The target is a bacterial cupin domain-containing protein.

Target sequence: MQIKSLAASQEIIANDGCRLRELLHPDKDPALITYSLAIAWVDPGQSTHPHALRQTEVYYIIRGNGVMHIGQEAREVGPGDAIVIPPGHAQWIENRGPQALEFAAIVSPPWRAEDDRRLPMPTRG

Starting minibinder: QRFPNLSPELQEDALDFIDFLREFREARGRPARDPVFTPEELSVTRSWATYNAGPGDPEGTELFIEAVREEFA

In silico complex, binder last:
């Protein structure tokens, strides 16, 4: 039995600017899984930087409320929502609320830095 | 000049996307330079085009998509 504690995991700043703790990745702990699992936080008034993954990503919202953007679509999301983010699509999530937006991020195949591309920052205003 | 119908800023964005699309294709076992776009690849292209051109610029969005498709033609 493998158990990974969130409290024991190191917090990092992810490529998209959120605070993140990786719990499961088959490269670090050889397991019979074909995906990675992390917990992420977007602080009040913040958004992730627009980015695209070569993998499929799923967000599961644990706490707080946000606005999920995928291409031209924007949808309000809250606790208990699962969001499928298709591979390659430009995506970002906003936290317009007063609480940290907390969600699980599942990436399949497992997340890797070379698969995660930030889109250029707009210079048009 | 490359991408003559795009603003200089959108030209840089198109080059960045073309590089991403080649890598995206390779990760899926597709030829990086295939002139034929799958429905998925067109959806991915549109998602970047709408972000890069900005909200309320459907002409810029379509010009971006056309420029990307012509790069692979």
């Amino acid at each position: 039995m493998q158990i990974k504690s969130l409290a024991a995991s190191q917090e990092i700043i992810a490529n998209d600017g959120c605070r993140l703790r990786e719990l499961l990745h088959p490269d670090k702990d050889p397991a019979l899984i074909t995906y990675s699992l992390a917990i992420a936080w977007v602080d009040p008034g913040q958004s992730t930087h627009p980015h695209a993954l070569r993998q499929t990503e799923v967000y599961y919202i644990i706490r707080g409320n946000g606005v999920m953007h995928i291409g031209q679509e924007a949808r309000e999301v809250g606790p208990g929502d699962a969001i499928v983010i298709p591979p390659g699509h430009a995506q970002w999530i906003e936290n317009r609320g007063p609480q940290a937006l907390e969600f699980a991020a599942i990436v399949s195949p497992p997340w890797r830095a070379e698969d995660d591309r930030r889109l250029p920052m707009p210079t048009r205003g | 000049q490359r991408f003559p119908n795009l603003s200089p800023e959108l030209q840089e964005d198109a080059l960045d996307f073309i590089d991403f699309l080649r890598e995206f294709r390779e990760a899926r076992g597709r030829p990086a330079r295939d002139p034929v776009f799958t429905p998925e690849e067109l959806s991915v292209t549109r998602s970047w085009a709408t972000y890069n051109a900005g909200p309320g610029d459907p002409e810029g969005t379509e010009l971006f998509i056309e420029a990307v498709r012509e790069e692979f033609a």

All structures and binding effects described here are computed, not measured.

Q: Is Phe20Gln+Phe24Tyr+Ser43Gln+Val44Met an upgrade on the starting binder?

A: No, a large predicted downgrade, so the start remains the current lead. In binder helix 1, Phe20 and Phe24 pack around target Arg54 and Gly88, while Ser43 and Val44 in helix 2 meet target His89. The variant cannot be placed reliably on the target, and no single mutation can be blamed.

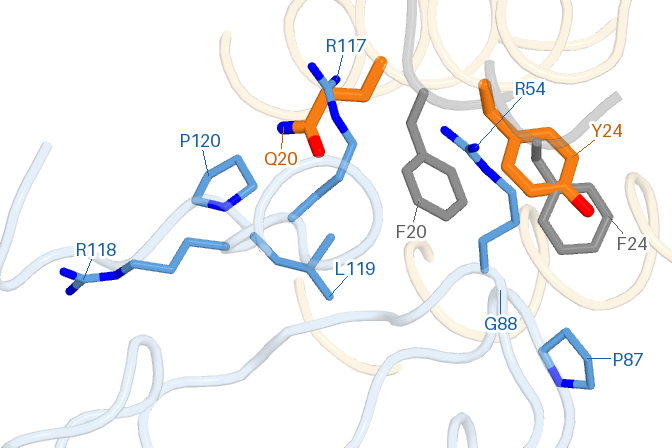
Phe20Gln+Phe24Tyr near target Arg54, Gly88 and Arg117, with old side chains gray, new ones orange and target residues blue. Only one of the repeated predictions is pictured each time, with dashes for its possible hydrogen bonds; the text follows the consensus of the predictions, so the two can differ.

Q: Is Phe20Trp likely to strengthen binding?

A: No, it probably weakens it. The larger ring keeps target Gly88 and Arg117 but loses Ala52 and Arg54, and binder Glu9 loses its polar bonds to target Thr123 and Arg124. The site seems to fit a phenyl ring better than a bulkier indole.

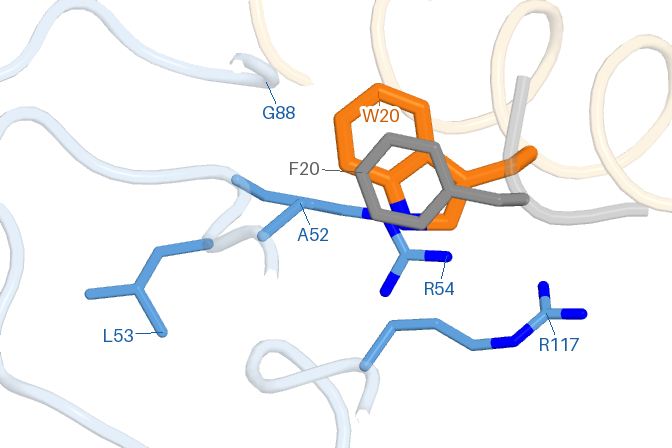
Phe20Trp beside target Ala52, Arg54, Gly88 and Arg117.

Q: Can I order Arg28Gly without worrying about losing binding?

A: Yes, predicted binding holds steady, though the current lead stays. Glycine gives up this helix 1 arginine's hydrogen bond to the target's Arg54 backbone and its packing on Pro87. Salt bridges to target Arg124 also go, while binder Ala27 settles against target Arg54. The lost contacts appear dispensable or compensated.

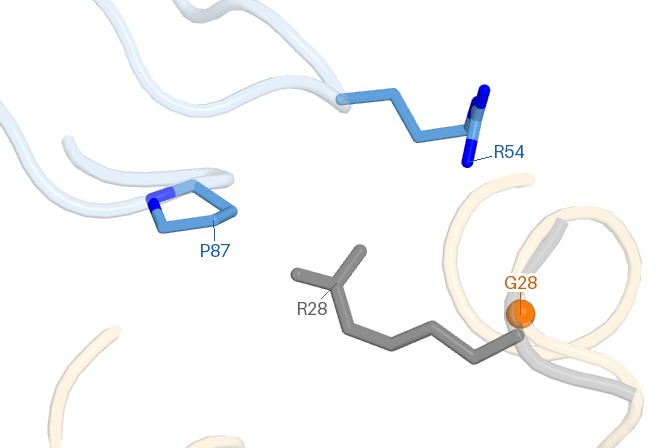
Arg28Gly beside target Arg54 and Pro87.

Q: Would Asp19Glu+Glu23Tyr+Arg28Ile+Trp48Phe make a stronger or a weaker candidate?

A: Much weaker, the prediction suggests, with no convincing bound structure. In the current lead, Asp19 and Glu23 pair with target Arg117, and Trp48 in helix 2 hydrogen-bonds to the target's Gly88 backbone. Tyrosine removes a charge and phenylalanine lacks the indole NH, so either could contribute.

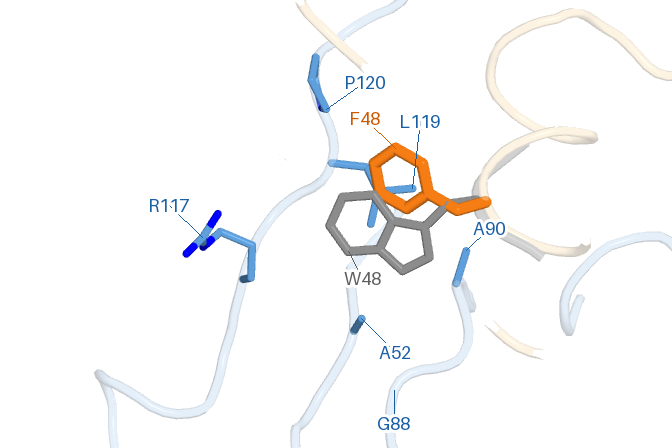
Trp48Phe, overlaid on the earlier pose, near target Ala52, Gly88 and Leu119.

Q: When you have a moment, how does Glu23Tyr+Ala27Gln+Tyr51Met+Asn52Glu compare with the current lead in affinity?

A: It is predicted to fall far short, and its placement is uncertain. Binder Tyr51, in helix 2, normally lies against target Pro50, Trp92, Leu119 and Pro122. Flexible methionine may replace that flat ring poorly, although the other mutations cloud the explanation.

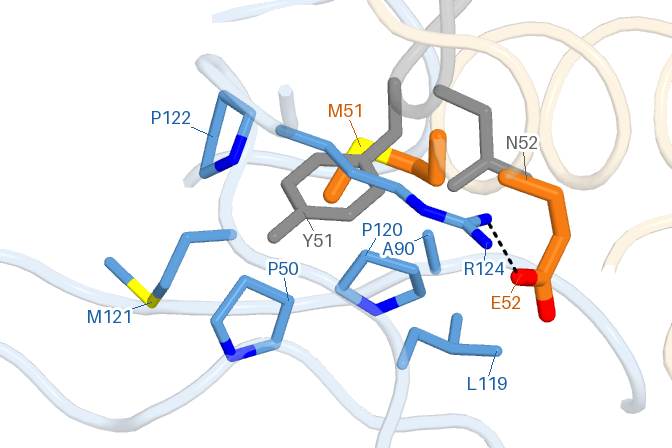
Tyr51Met+Asn52Glu near target Pro50, Leu119, Pro122 and Arg124.

Q: True or false: with Asn52Phe, the binder no longer binds as well as the current lead?

A: False; it is predicted to bind better and becomes the current lead. This helix 2 position trades a backbone hydrogen bond to target Arg124 for packing on Pro120, a nonpolar ring well suited to an aromatic partner. Binder Leu10 also reaches that proline, and binder Trp48 and Tyr51 gain contact with target Ala90.

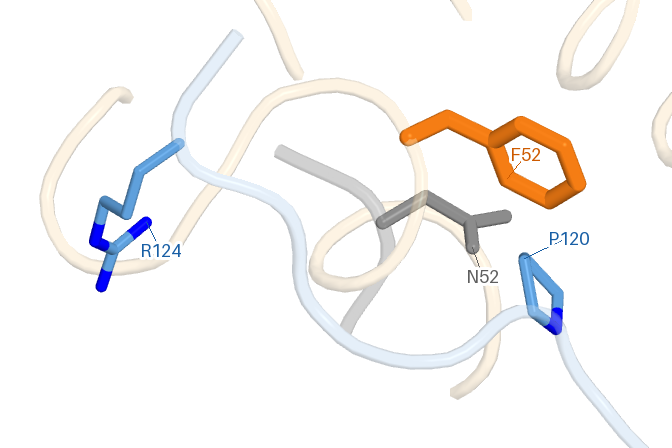
Asn52Phe beside target Pro120 and Arg124.

Q: Is Asp19Asn+Phe20His+Glu23Tyr+Pro55Gln an upgrade?

A: No, a steep computed downgrade, with no dependable binding arrangement. The binder loses acidic groups near target Arg117, and its well-packed Phe20 becomes more polar. These seem likelier causes than the change at Pro55, a binder loop residue without lasting target contact.

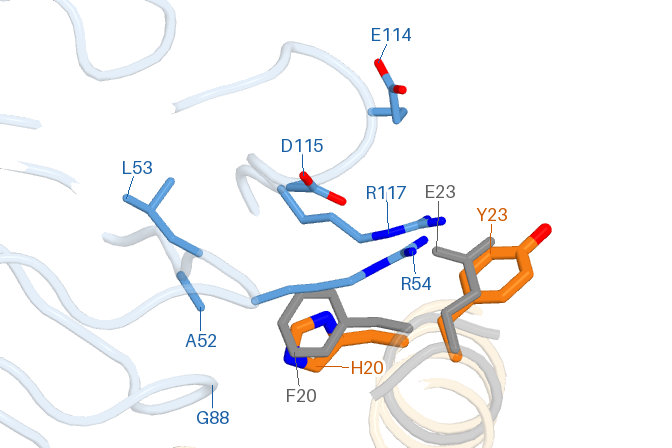
Phe20His+Glu23Tyr near target Ala52, Arg54 and Arg117.

Q: Is Val44Ala likely to strengthen binding?

A: No, it probably weakens it greatly. Valine touches target Gly88 and His89, whereas alanine reaches only Gly88. Binder Leu10 and Asp13 also leave target Pro120, and gains elsewhere do not compensate. Valine's branched side chain apparently helps seat helix 2.

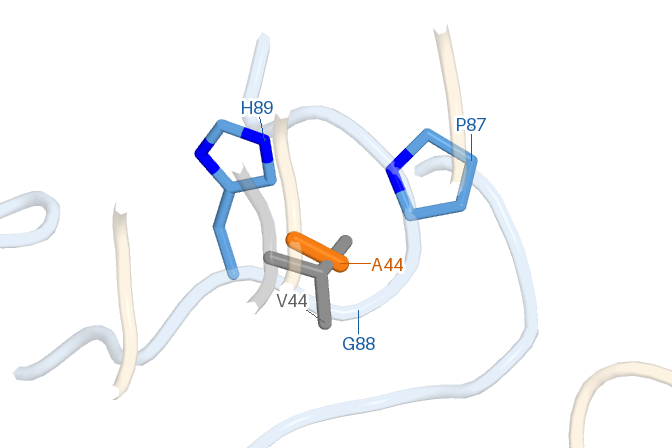
Val44Ala beside target Pro87, Gly88 and His89.

Q: Can I order Asp13Tyr+Asp16Glu+Ala27Lys+Leu42Glu without worrying about losing binding?

A: Yes, binding is expected to improve, and this becomes the current lead. Along helix 1, Tyr13 keeps target Pro120 and adds Pro122 and a hydrogen bond to the Met121 backbone. The longer Glu16 forms a salt bridge with target Arg117 in place of a backbone hydrogen bond. Lys27 reaches target Arg54 and pairs with Asp115, where alanine had no stable contact. Binder position 42 stays off the interface, and the step does not separate the mutations' contributions.

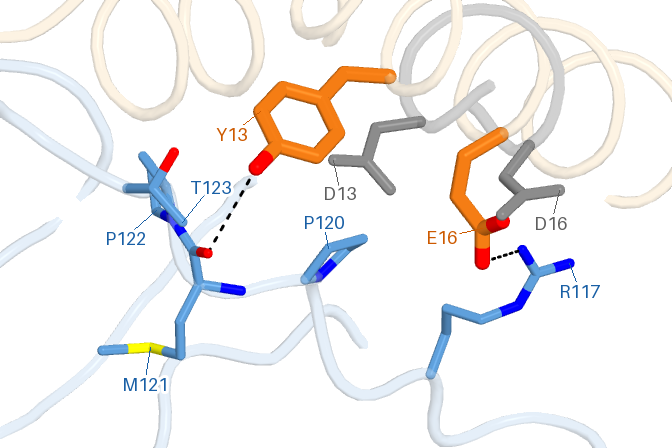
Asp13Tyr+Asp16Glu, with the old binder overlaid on the new pose, near target Arg117, Pro120, Met121 and Pro122.

Q: Would Phe20Gln+Ser43Asn+Ser47Met+Ala53Leu make a stronger or a weaker candidate?

A: Far weaker, it seems, with no trustworthy complex predicted. Besides removing the Phe20 ring, this step replaces the helix 2 serines that hydrogen-bond to target His89 and the Ala90 backbone. Larger side chains may crowd that close approach.

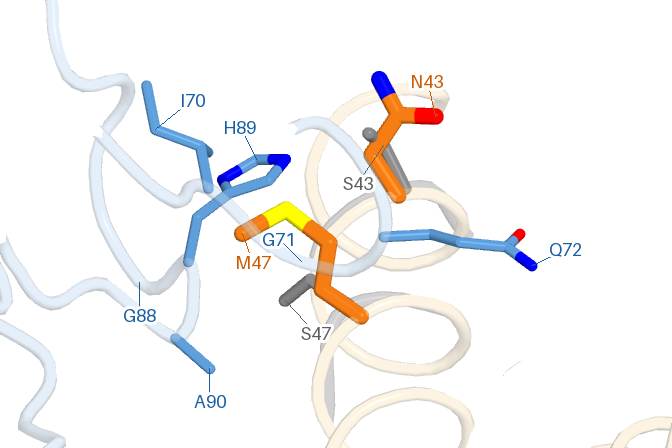
Ser43Asn+Ser47Met, overlaid on the earlier pose, near target Gln72, His89 and Ala90.

Q: Could you tell me how Pro58Thr compares with the current lead in affinity?

A: It matches it closely in the prediction and is not adopted at this step. Position 58 lies in binder helix 3, where neither residue engages the target.

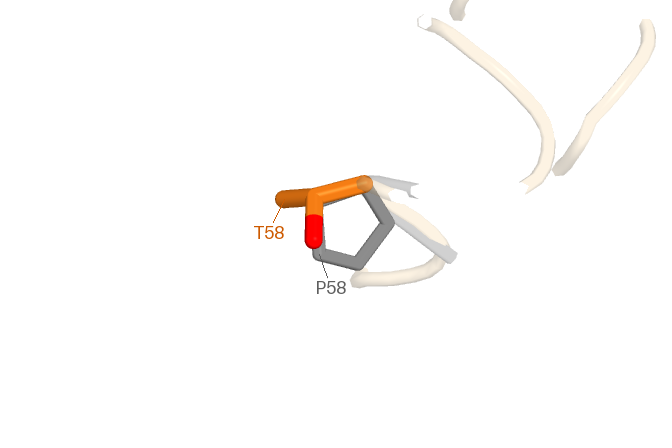
Pro58Thr, with no target residue close enough to draw.

Q: True or false: Glu9Gln+Asp19Gln+Glu40Trp+Tyr51Trp binds less well than the current lead?

A: True, modelled binding is much poorer, and no clear docking emerges. Glutamine cannot keep binder Asp19's salt bridge to target Arg117, and tryptophan may be too broad for the Tyr51 site. Binder Glu9, which hydrogen-bonds to target Thr123, and the peripheral Glu40 change too, so the cause stays open.

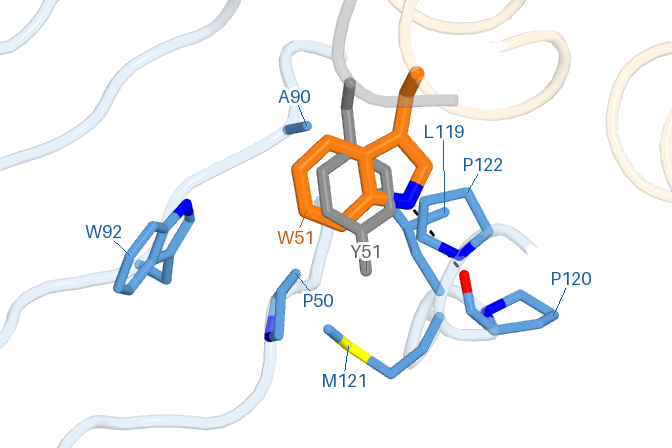
Tyr51Trp near target Pro50, Trp92, Leu119 and Pro122.

Q: Is Glu16Asp+Lys27Leu+Pro35Ala+Thr50Ser an upgrade?

A: No, a major predicted downgrade. The shorter Asp16 only grazes target Arg117 and Pro120, and binder Asp19 also loses its salt bridge to that arginine. Leu27 still meets target Arg54 but cannot pair with Asp115. Ser50 keeps contact with target Gln72 and Ala35 has no steady partner, which points toward the lost charge pairs.

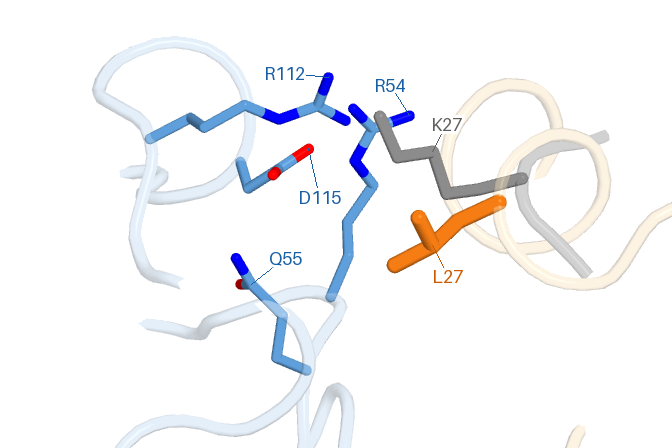
Lys27Leu near target Arg54 and Asp115.

Q: Is Pro35Ala alone likely to strengthen binding?

A: No, it is probably neutral, and the current lead stays. This binder loop position sits off the interface either way, suggesting that the previous drop comes from the other mutations.

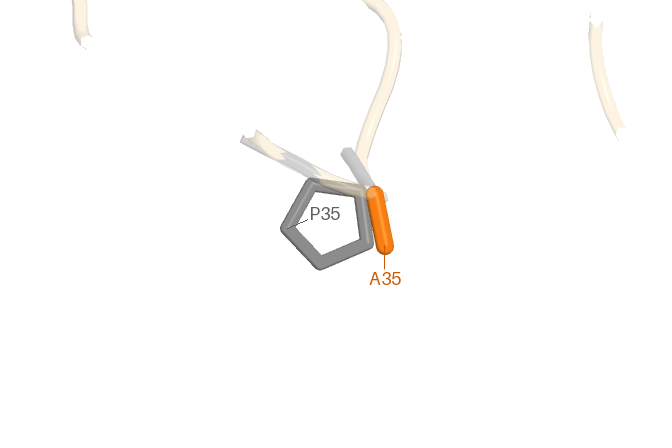
Pro35Ala, with no target residue near enough to show.

Q: Can I order Tyr13Phe+Glu23Asp+Glu42Leu+Pro58Thr without risking binding?

A: Yes, predicted binding improves, making this the current lead. Phe13 keeps target Pro120 and Pro122 without the hydrogen bond to Met121, so the ring appears to matter more than the hydroxyl. Asp23 gives up salt bridges to target Arg54 and Arg117, while Leu42 and Thr58 lie outside the interface. Binder Glu9 gains packing on target Pro122, but the contacts do not clearly explain the improvement.

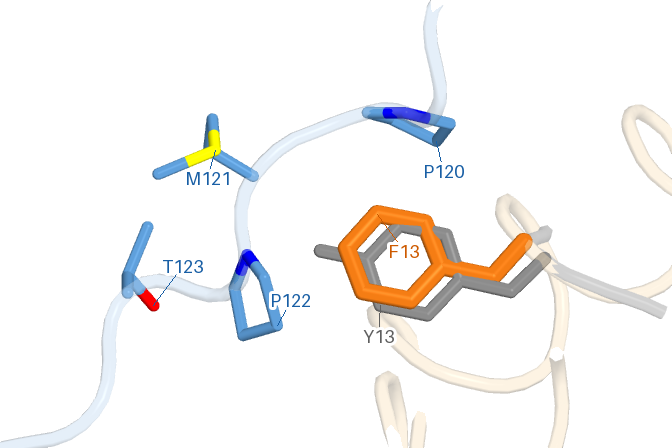
Tyr13Phe beside target Pro120, Met121 and Pro122.

Q: Would Phe20Ser make a stronger or a weaker candidate?

A: Much weaker, by prediction, with no reliable fit to the target. Small, polar serine cannot cover target Ala52, Gly88 and Arg117 as phenylalanine does. Together with the tryptophan result, this suggests that the site needs a nonpolar ring of a particular size.

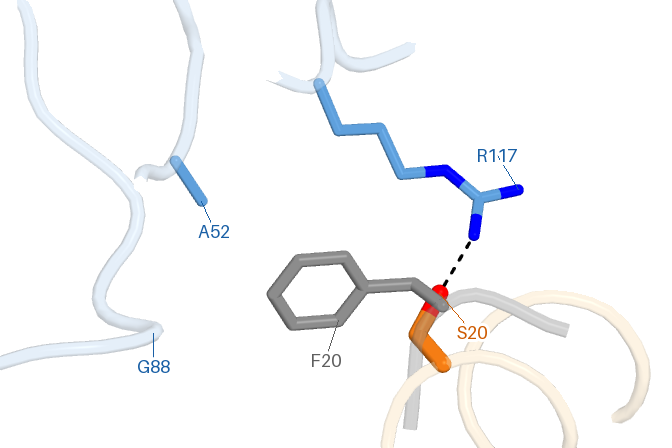
Phe20Ser beside target Ala52, Gly88 and Arg117.

Q: When you have a moment, how does Phe20Val+Trp48Lys+Thr50Ile+Ala53Ser compare with the current lead?

A: Its computed affinity falls far short, and its position on the target is unresolved. Binder Phe20 and Trp48 both rest on target Ala52, from different helices. Removing both rings and introducing a charge plausibly dismantles the center of the interface.

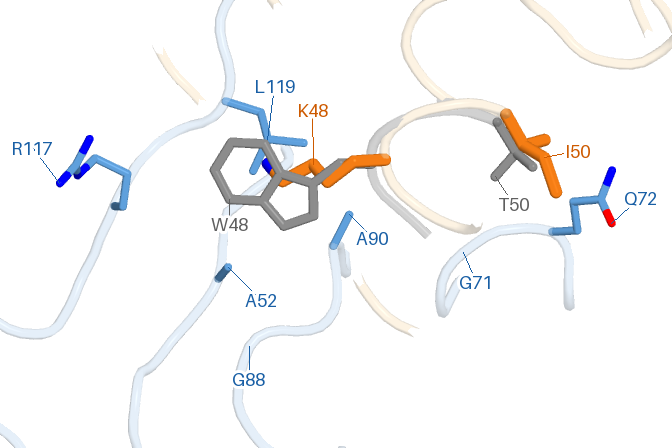
Trp48Lys+Thr50Ile, overlaid on the earlier pose, near target Ala52, Gln72, Gly88 and Leu119.

Q: True or false: Phe13Asp+Glu26Leu+Lys27Ala+Glu59Arg no longer binds as well as the current lead?

A: True, it is predicted to bind far less well. Asp13 only brushes target Pro120 and loses Pro122, while Ala27 keeps target Arg54 but loses the bonds to Glu114 and Asp115. Binder Glu9 also loses its hydrogen bonds to target Thr123. Binder positions 26 and 59 make no lasting contact, so the reversions at 13 and 27 are the likelier causes.

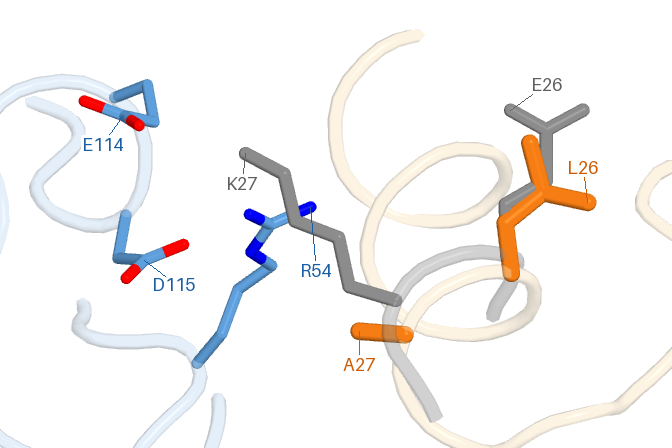
Glu26Leu+Lys27Ala near target Arg54, Glu114 and Asp115.

Q: Is Asp19Ala+Val44Ala+Tyr51Met+Phe52His an upgrade?

A: No, a severe predicted downgrade, without a credible bound model. Val44Ala is already costly alone in an earlier lead. Removing the Asp19 salt bridge to target Arg117 and altering both rings beside target Leu119 may add to the damage.

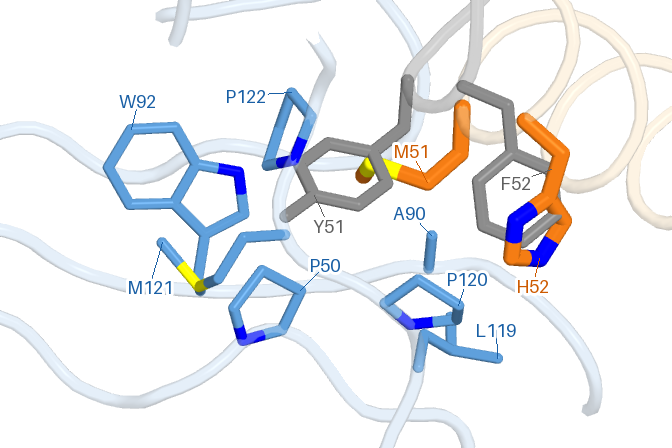
Tyr51Met+Phe52His near target Trp92, Leu119, Pro120 and Pro122.

The best design overall carries Asp13Phe+Asp16Glu+Glu23Asp+Ala27Lys+Asn52Phe+Pro58Thr and is predicted to bind far better than the start.

Final sequence: QRFPNLSPELQEFALEFIDFLRDFREKRGRPARDPVFTPEELSVTRSWATYFAGPGDTEGTELFIEAVREEFA

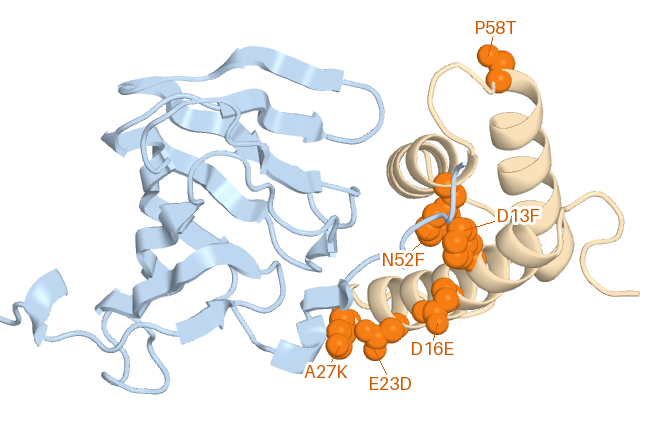
The final complex, with the target pale blue, the binder pale orange and side chains that differ from the start as orange spheres.

For this target, the predictions favor a closely fitted nonpolar center with charge pairs around it. The clearest evidence, from single mutations, supports binder Phe20 against target Ala52, Gly88 and Arg117, binder Val44 against target Gly88 and His89, and binder Phe52 against target Pro120.

Contacts and combined mutations also support aromatic binder residues at 13 and 51 for the target's prolines, along with Phe24 and Trp48 around target Gly88 and small hydrogen-bonding residues at 43 and 47. At the edges, they favor binder Glu16 and Asp19 near target Arg117, and binder Lys27 opposite target Asp115.

Binder positions 28, 35 and 58 tolerate the single mutations tried, and improved designs carry either leucine or glutamate at 42. The predictions argue against shrinking or enlarging Phe20, trimming Val44, or removing several interface rings or charge pairs at once.